The surface this binder covers is built around a strand of the target. The binder lays its own first strand alongside it, reaches a neighboring target loop and a short stretch of helix, and extends toward the target's tail. The target is UPF0102 protein Csac_2148 from Caldicellulosiruptor saccharolyticus, and the sequence shown may be one domain of it.

Target sequence: MNKRELGNSGEEKAVEFLKKMGYEILHRNFRCKLGEVDIIAKEGNTIVFVEVKTRRSLKFGYPSEAITMTKQRHLKRVAEYFVQRQKAKNCMYRFDVVEVYMNVKNEVLDINLIKNAF

Starting binder, 71 residues: QIDRARSLAVADRYWAERWGPRYPVEEREYAYARLEPGEPLLLEVTYRFDGRAVRIYVNEAGEVADVRESQ

Backbone model:
């Protein structure tokens, strides 16, 4: 499985996981002129912008937290764009990271959800 | 760095001592969380029971740092 196919599979697993965790999925692969977001979801009254990281590492029980400052900046710009277009003013929002660990058989070994990652 | 297994055990003990005798747990789940951006990472353990939720937050030292209740 190439990097694109691994990323797509990991994103599908992240969506299933987030739904199980009580998130409502609003958008997948949202694109606008300012950038892209893997998943836009809602937890309660909070809009959640989610970056998905898919990995083959077997290091369980530890979040990696590896999101570049450049990616954080892009995600923040997309979030501001999206929130400004919502009917409700002053929407609460945050940034989460989902790390999906898969083995060579494409089985999910672990998923780390990191809330308020940045 | 948070030790997930240790921190889950801490949260389970804290839960069992305070709510466990009175309420059966319907669901338990965990996530890593910062209470605010820039703050230390915590393990958030959520216990759902009787239409309610309790979230227990465990720090890197294996101590309960915060507890939140919600509907």
């Amino acid at each position: 499985m190439n990097k694109r196919e691994l990323g797509n599979s990991g994103e599908e697993k992240a969506v299933e996981f987030l739904k199980k965790m009580g998130y409502e999925i609003l958008h997948r692969n949202f694109r606008c002129k300012l950038g892209e977001v893997d998943i836009i979801a809602k937890e309660g009254n909070t809009i959640v912008f989610v970056e998905v990281k898919t990995r083959r590492s077997l290091k369980f029980g530890y979040p990696s937290e590896a999101i570049t400052m450049t990616k954080q900046r892009h995600l923040k710009r997309v979030a501001e764009y999206f929130v400004q277009r919502q009917k409700a003013k002053n929407c609460m929002y945050r940034f989460d990271v989902v790390e999906v660990y898969m083995n060579v058989k494409n089985e999910v070994l672990d998923i780390n959800l990191i809330k308020n990652a940045f | 760095q948070i030790d997930r297994a240790r921190s889950l055990a801490v949260a389970d003990r804290y839960w069992a001592e305070r709510w466990g005798p009175r309420y059966p747990v319907e669901e338990r789940e965990y996530a890593y969380a910062r209470l605010e951006p820039g703050e230390p990472l915590l393990l958030e353990v959520t216990y759902r029971f009787d239409g309610r939720a309790v979230r227990i937050y465990v720090n890197e030292a294996g101590e309960v740092a915060d507890v939140r209740e919600s509907q």

On the target, the strand runs from D110 to K115, the loop from G61 to E65, the helix contributes K20 and M21, and the tail is N116 to F118. What should a binder place against each?

Structures and outcomes alike are computed, not measured: a structure prediction model scored each interface, and every verdict on binding rests on that. Each round changes the parent sequence, the best design so far. A mutation that raises computed binding is carried forward; any other is dropped.

## Round 1: Q1M

Q1 sits in the loop at the start of the binder, against the target's Y62. Q1M swaps a polar side chain for a flexible, greasy one of similar length. Does an aromatic neighbor welcome the change?

Result: computed binding goes down sharply, and Q1 stays. The model no longer settles on a confident placement for the binder. Methionine can usually sit well against an aromatic ring, so the contacts don't explain this loss.

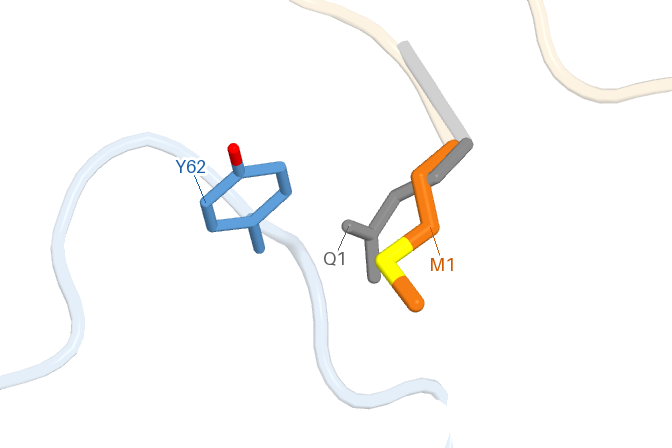
Close-up of Q1M laid onto the earlier design's pose, with target residue Y62. These views use one predicted model apiece and draw its polar contacts as dashes; the discussion ignores those that don't recur across predictions.

## Round 2: Y30F

Y30 lies on the binder's first strand, with only marginal contact to the target's M21, D110 and I111. Y30F removes one hydroxyl and keeps the ring. Can so small a change matter here?

Result: down goes computed binding, by a large margin, and the parent sequence is unchanged. Confidence in the binder's placement is lost. With such slight contacts beforehand, nothing at the interface clearly accounts for it.

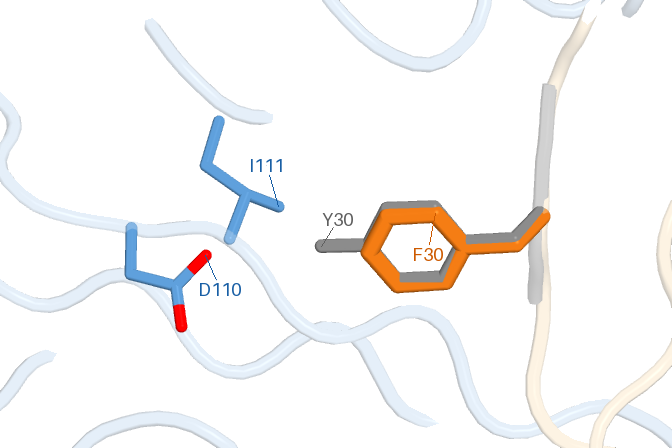
Close-up of Y30F laid onto the earlier design's pose, with target residues D110 and I111.

## Round 3: A31Y

Next along the strand, A31 rests its small methyl group on the target's L113 and K115. A31Y puts a large aromatic ring in its place. Is there room for more contact, or only for alanine?

Result: there is a steep fall in computed binding, so A31 remains. No reliable placement emerges for the variant. A likely reason is size: tyrosine may be too bulky where the two strands lie close.

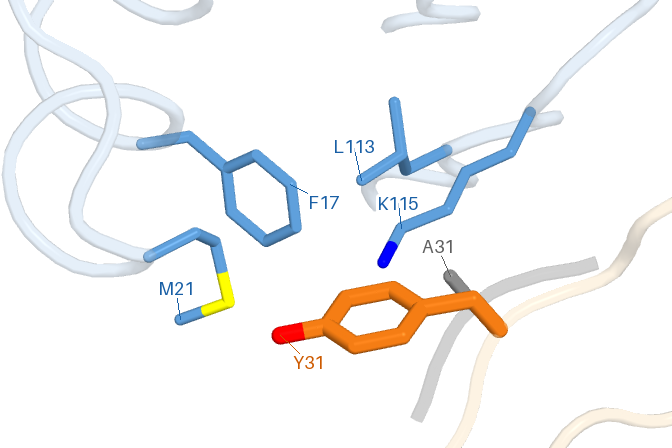
Close-up of A31Y, with target residues F17, M21, L113 and K115.

## Round 4: R4N

R4, on the binder's first helix, packs against the target's G61 and forms a salt bridge with D110. R4N leaves a shorter side chain that is polar but uncharged. Is polarity enough?

Result: computed binding goes down a long way, and R4 is kept. The model gives no dependable arrangement of the two proteins. Asparagine has no positive charge to pair with D110, which probably contributes.

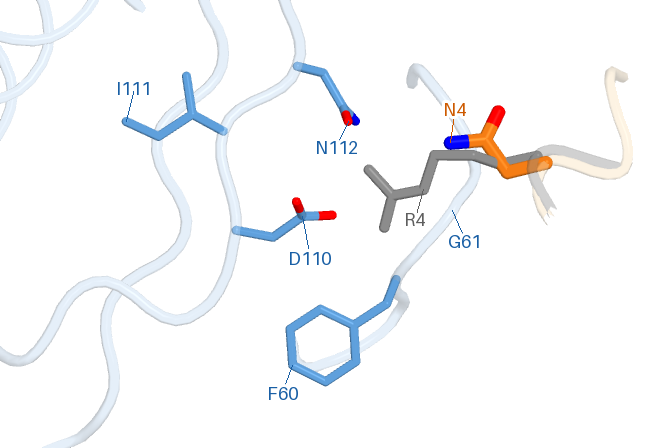
Close-up of R4N laid onto the earlier design's pose, with target residues F60, G61, D110, I111 and N112.

## Round 5: A33V

A33, also on the first strand, touches the target's K115. A33V adds two methyl groups. Should a residue beside a lysine become greasier?

Result: computed binding goes up, and A33V joins the parent sequence. V33 still packs on K115. Elsewhere, P37 loses its packing on F118, E44 no longer packs on K115, and the binder's R55 is no longer close to that like-charged lysine. One plausible reason for the gain is that the larger valine covers the carbon chain of K115 better.

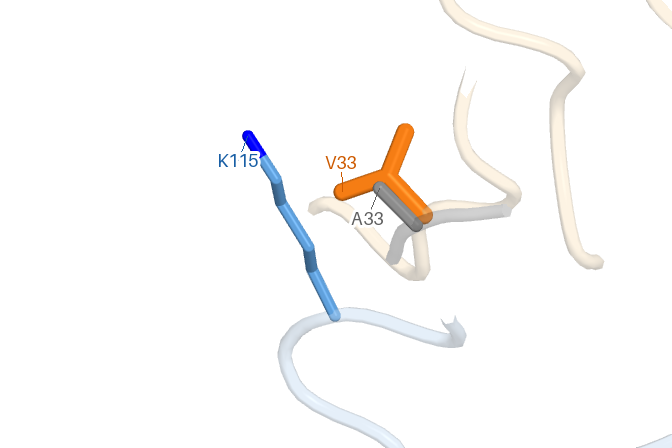
Close-up of A33V, with target residue K115.

## Round 6: R34H

R34 does several jobs. Its side chain forms a salt bridge with the target's E65 and hydrogen-bonds to the backbone of A117, while its own backbone bonds to K115 and N116. R34H offers a shorter, ringed side chain. Can histidine stand in?

Result: the change costs a great deal of computed binding, and R34 stays. The binder no longer has a confidently predicted position. Histidine is shorter and mostly uncharged at neutral pH, so it is probably a poorer partner for E65.

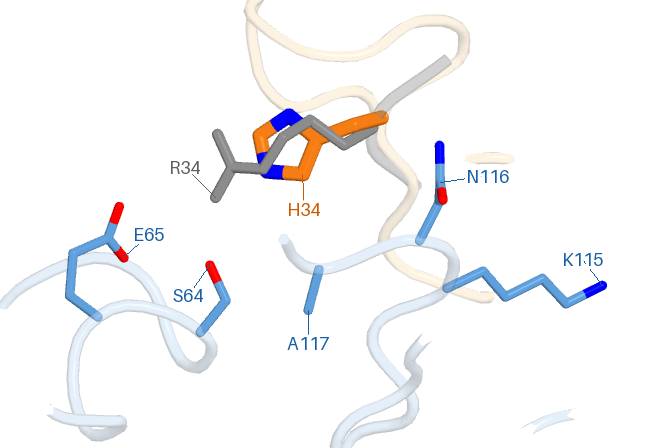
Close-up of R34H laid onto the earlier design's pose, with target residues S64, E65, K115, N116 and A117.

## Round 7: Y30Q

Back to Y30, still only grazing M21, D110 and I111. Y30Q gives up the ring altogether for a flexible, polar side chain. Does this edge of the interface need an aromatic?

Result: computed binding goes down, though less severely than with Y30F, and the mutation is dropped. Q30 keeps only a faint touch on M21. The lost contact with D110 and I111 may contribute, but it was slight to begin with.

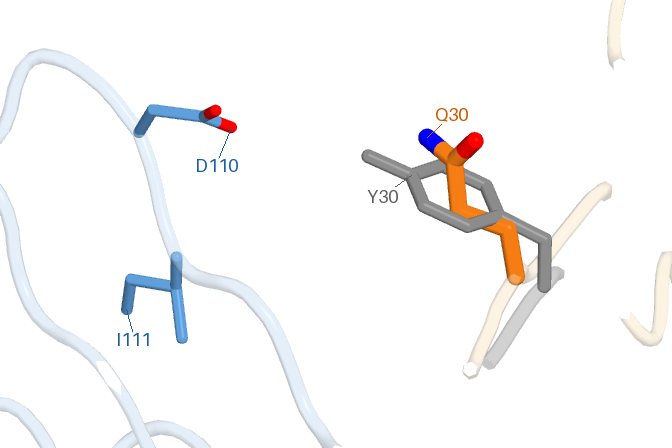
Close-up of Y30Q, with target residues D110 and I111.

## Round 8: Y32P/V33T

Y32 packs on the target's P63, N112 and I114, and its backbone pairs with L113 and K115. Its neighbor V33 packs on K115. Y32P puts a rigid proline in the strand, and V33T trades a methyl group for a hydroxyl. Can the strand accept both?

Result: computed binding drops heavily, and neither mutation is carried forward. The predicted complex loses its confident form. Proline is a poor fit for backbone pairing between strands, which is a likely cause, but the round cannot separate its effect from that of V33T.

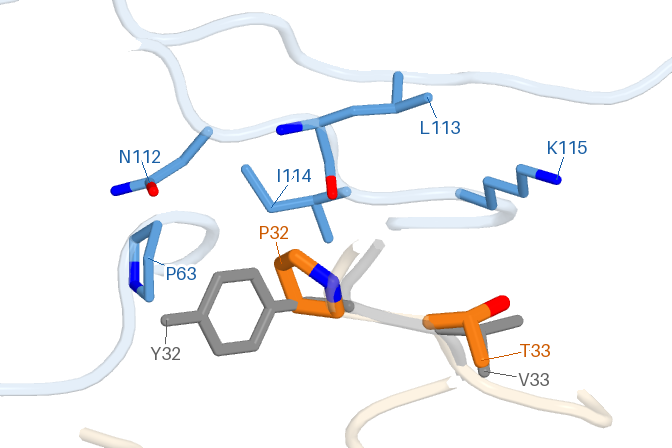
Close-up of Y32P/V33T laid onto the earlier design's pose, with target residues P63, N112, L113, I114 and K115.

## Round 9: Y32F

Now Y32 changes alone, from the same contacts. Y32F keeps the ring and the backbone and removes only the hydroxyl. If the ring does the packing, what is the hydroxyl worth?

Result: a great deal, by this prediction, as computed binding goes down sharply and Y32 is retained. Yet F32 keeps every contact listed for Y32. The pose shifts, and E29 loses its packing on M21. Losing a polar group may matter, but the contacts at this position don't show how.

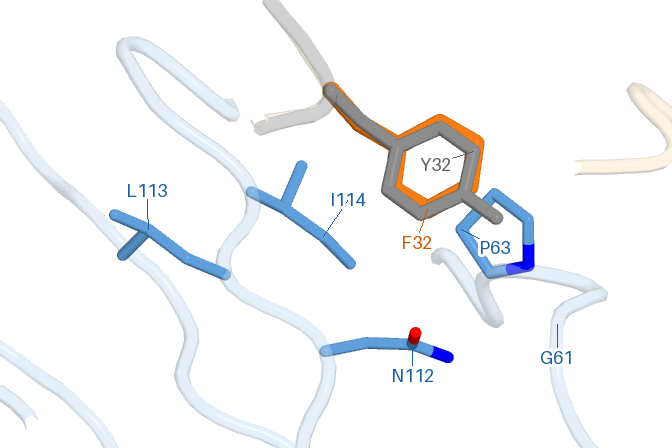
Close-up of Y32F, with target residues G61, P63, N112, L113 and I114.

## Round 10: E29L/E36P

E29, at the start of the first strand, packs its acidic side chain on the target's M21. E36, in the loop after that strand, has no steady target contact. E29L brings in a greasy side chain, and E36P a rigid one. What happens when both acids go?

Result: up goes computed binding, and both mutations enter the parent sequence. L29 packs on M21, P36 lightly touches N116, and the neighboring P37 now packs on N116 and F118. Leucine is a more natural match for methionine than a charged glutamate, which may help, but the two mutations' shares cannot be told apart.

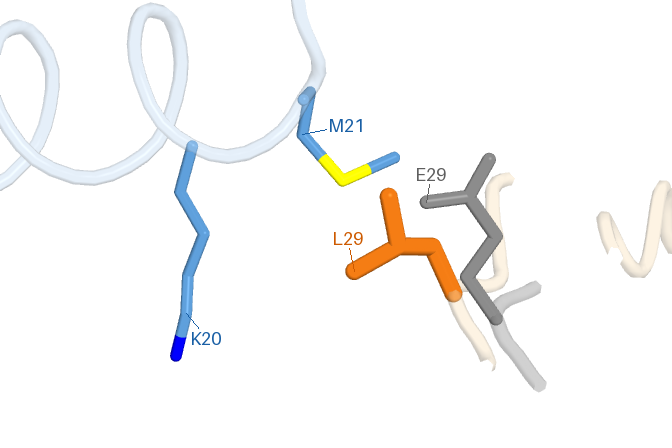
Close-up of E29L, with target residues K20 and M21.

## Round 11: A31Y/E44Q

A31 still packs on L113 and K115. E44, on the binder's second strand, holds a salt bridge with the same K115. A31Y returns in the new parent sequence, joined by E44Q, which keeps the side chain's size but removes its charge. Does the new setting make a difference?

Result: computed binding again falls far, and both mutations are discarded. Y31 does reach L113 and K115, but Q44 has no steady contact, and Y32 loses its hydrogen bond to the backbone of G61. Neutral glutamine cannot form a salt bridge with K115, a probable part of the loss alongside the bulk of Y31.

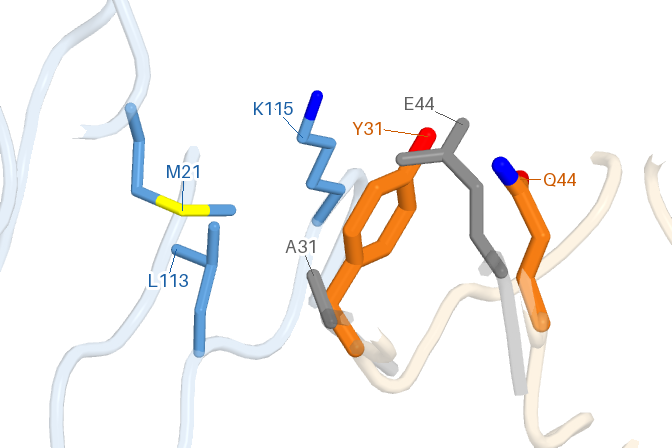
Close-up of A31Y/E44Q, with target residues M21, L113 and K115.

## Round 12: Y30I/L35R

Y30 grazes M21, D110 and I111, while L35, in the loop after the strand, just reaches N116. Y30I replaces the ring with a smaller greasy side chain, and L35R introduces a positive charge. Do these lightly used positions respond?

Result: computed binding stays about level, so the parent sequence stands. I30 lightly touches F17 and M21, R35 has no steady contact, and A31 no longer packs on K115. Since both original contacts were slight, there was probably little to lose.

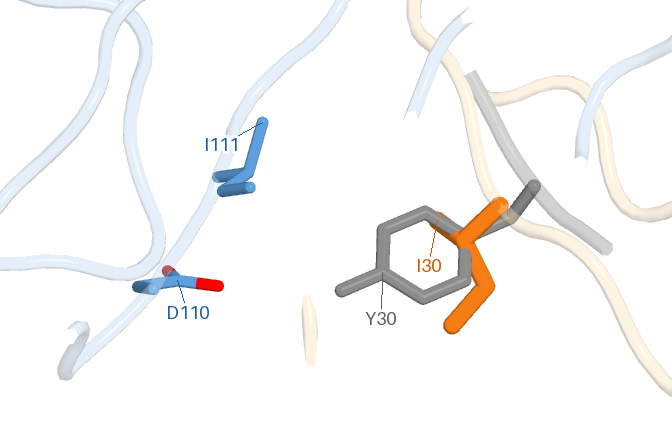
Close-up of Y30I, with target residues D110 and I111.

## Round 13: R4E

In the present parent sequence, R4 forms a salt bridge with D110 and a hydrogen bond with N112. R4E reverses its charge. What does an acid do when it faces an acid?

Result: computed binding goes down by a wide margin, and R4 holds its place. The model finds no convincing pose. Glutamate and D110 are both negative, so repulsion probably replaces attraction.

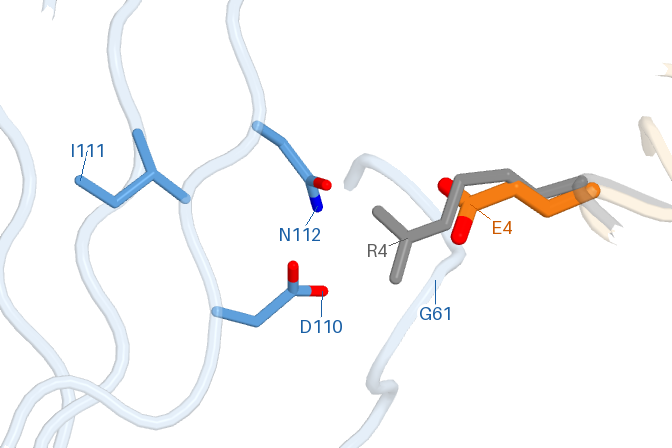
Close-up of R4E laid onto the earlier design's pose, with target residues G61, D110, I111 and N112.

## Round 14: A31E/Y32F

A31 packs on L113 and K115. Y32 packs on P63, N112 and I114, hydrogen-bonds to the backbone of G61, and pairs its backbone with L113 and K115. A31E adds length and negative charge, and Y32F removes the hydroxyl. Could an acid near K115 make up for that?

Result: it does not, for computed binding goes down steeply and both residues revert. The placement becomes uncertain. F32 cannot make the side-chain hydrogen bond to G61, a likely part of the cost, though A31E may share the blame.

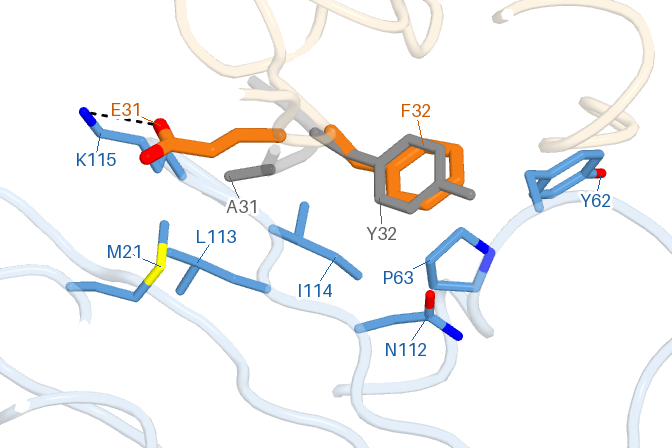
Close-up of A31E/Y32F, with target residues M21, Y62, P63, N112, L113, I114 and K115.

## Round 15: R4N/L35M

R4N is back, now against a parent arginine that contacts D110 and N112. With it comes L35M, a greasy-for-greasy exchange where L35 only brushes N116. Does the pair fare differently from R4N alone?

Result: no, computed binding is again much lower, and neither mutation is kept. Confidence in the pose disappears. The missing positive charge opposite D110 is the likelier reason, but L35M is not tested alone.

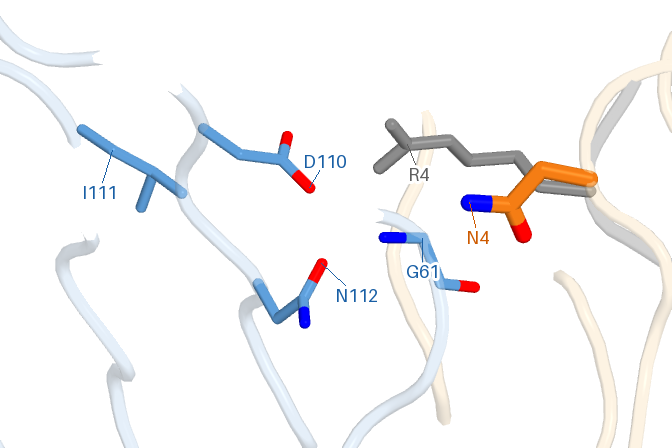
Close-up of R4N laid onto the earlier design's pose, with target residues G61, D110, I111 and N112.

## Round 16: L35D

This time L35 changes by itself, from the same light touch on N116. L35D swaps a greasy side chain for a shorter, negative one. Does the loop mind?

Result: hardly, as computed binding is about unchanged, and L35 remains in the parent sequence. D35 has no steady target contact. The position probably contributes little directly, so its chemistry matters less.

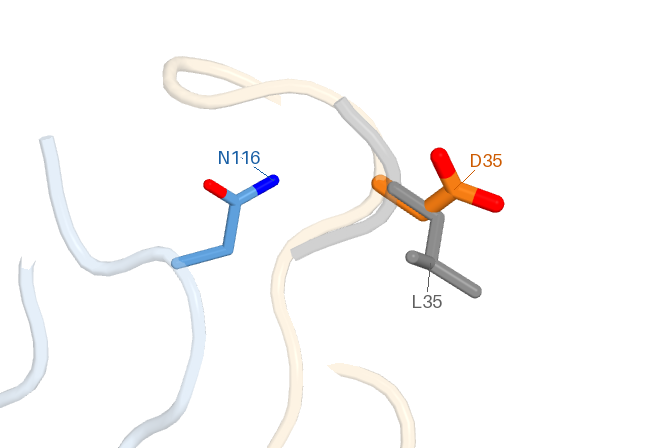
Close-up of L35D, with target residue N116.

## Round 17: L41A

L41, in a binder loop, packs on the target's P63 and E65. L41A trims it to a single methyl group. How much does that bulk matter?

Result: computed binding goes down drastically, and L41 stays. A41 makes no steady contact. New ones appear elsewhere, with L29 packing on K20, Y30 hydrogen-bonding to D110, and R48 hydrogen-bonding to the backbone of K20, but they don't make up the difference. Alanine is probably too small to cover P63.

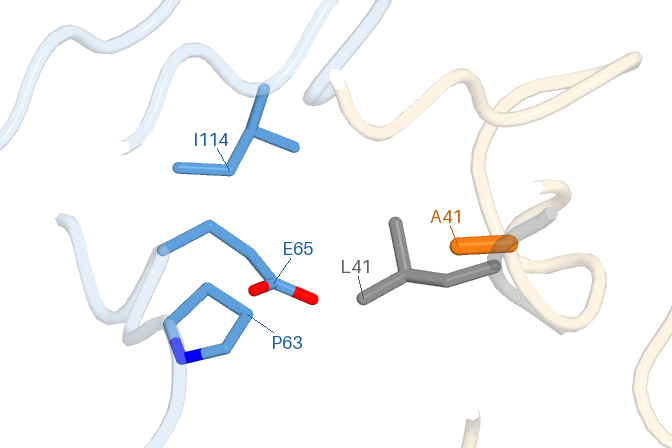
Close-up of L41A, with target residues P63, E65 and I114.

## The final design

The best design is the parent sequence from round 10, carrying A33V and E29L/E36P. Its computed binding is far above the start's, and its predicted interface is confident.

Final binder: QIDRARSLAVADRYWAERWGPRYPVEERLYAYVRLPPGEPLLLEVTYRFDGRAVRIYVNEAGEVADVRESQ

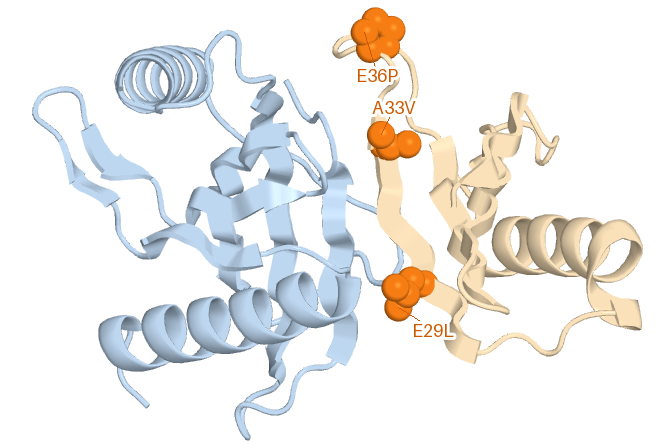
The whole final complex, with the target pale blue, the binder pale orange and the side chains that differ from the start as orange spheres.

## What this target wants from a binder

The predictions favor a strand laid along D110 to K115, with charged and greasy side chains placed to match their neighbors. At position 4, they favor a positive arginine facing D110; neutral and negative replacements both fare badly. At 34, arginine suits E65 better than histidine does. At 44, an acid facing K115 looks useful, though its loss was tested only alongside A31Y.

Within the strand, position 31 seems to want something small, since tyrosine fails twice and glutamate fails in company with Y32F. Position 32 favors tyrosine, ring and hydroxyl together, and proline there is best avoided. Valine at 33 is preferred to alanine beside K115. Leucine at 29 suits M21, although its gain is shared with E36P. At 41, a side chain with leucine's bulk is favored over P63.

Some positions resist a simple rule. Q1 is best left alone, for reasons the contacts don't reveal. Y30 tolerates isoleucine when paired with L35R, but not phenylalanine or glutamine in the earlier parents. Position 35 looks permissive, making it a poor place to seek large gains. Above all, the predictions advise against removing or reversing the charge opposite D110, crowding position 31, or trimming the side chain that covers P63.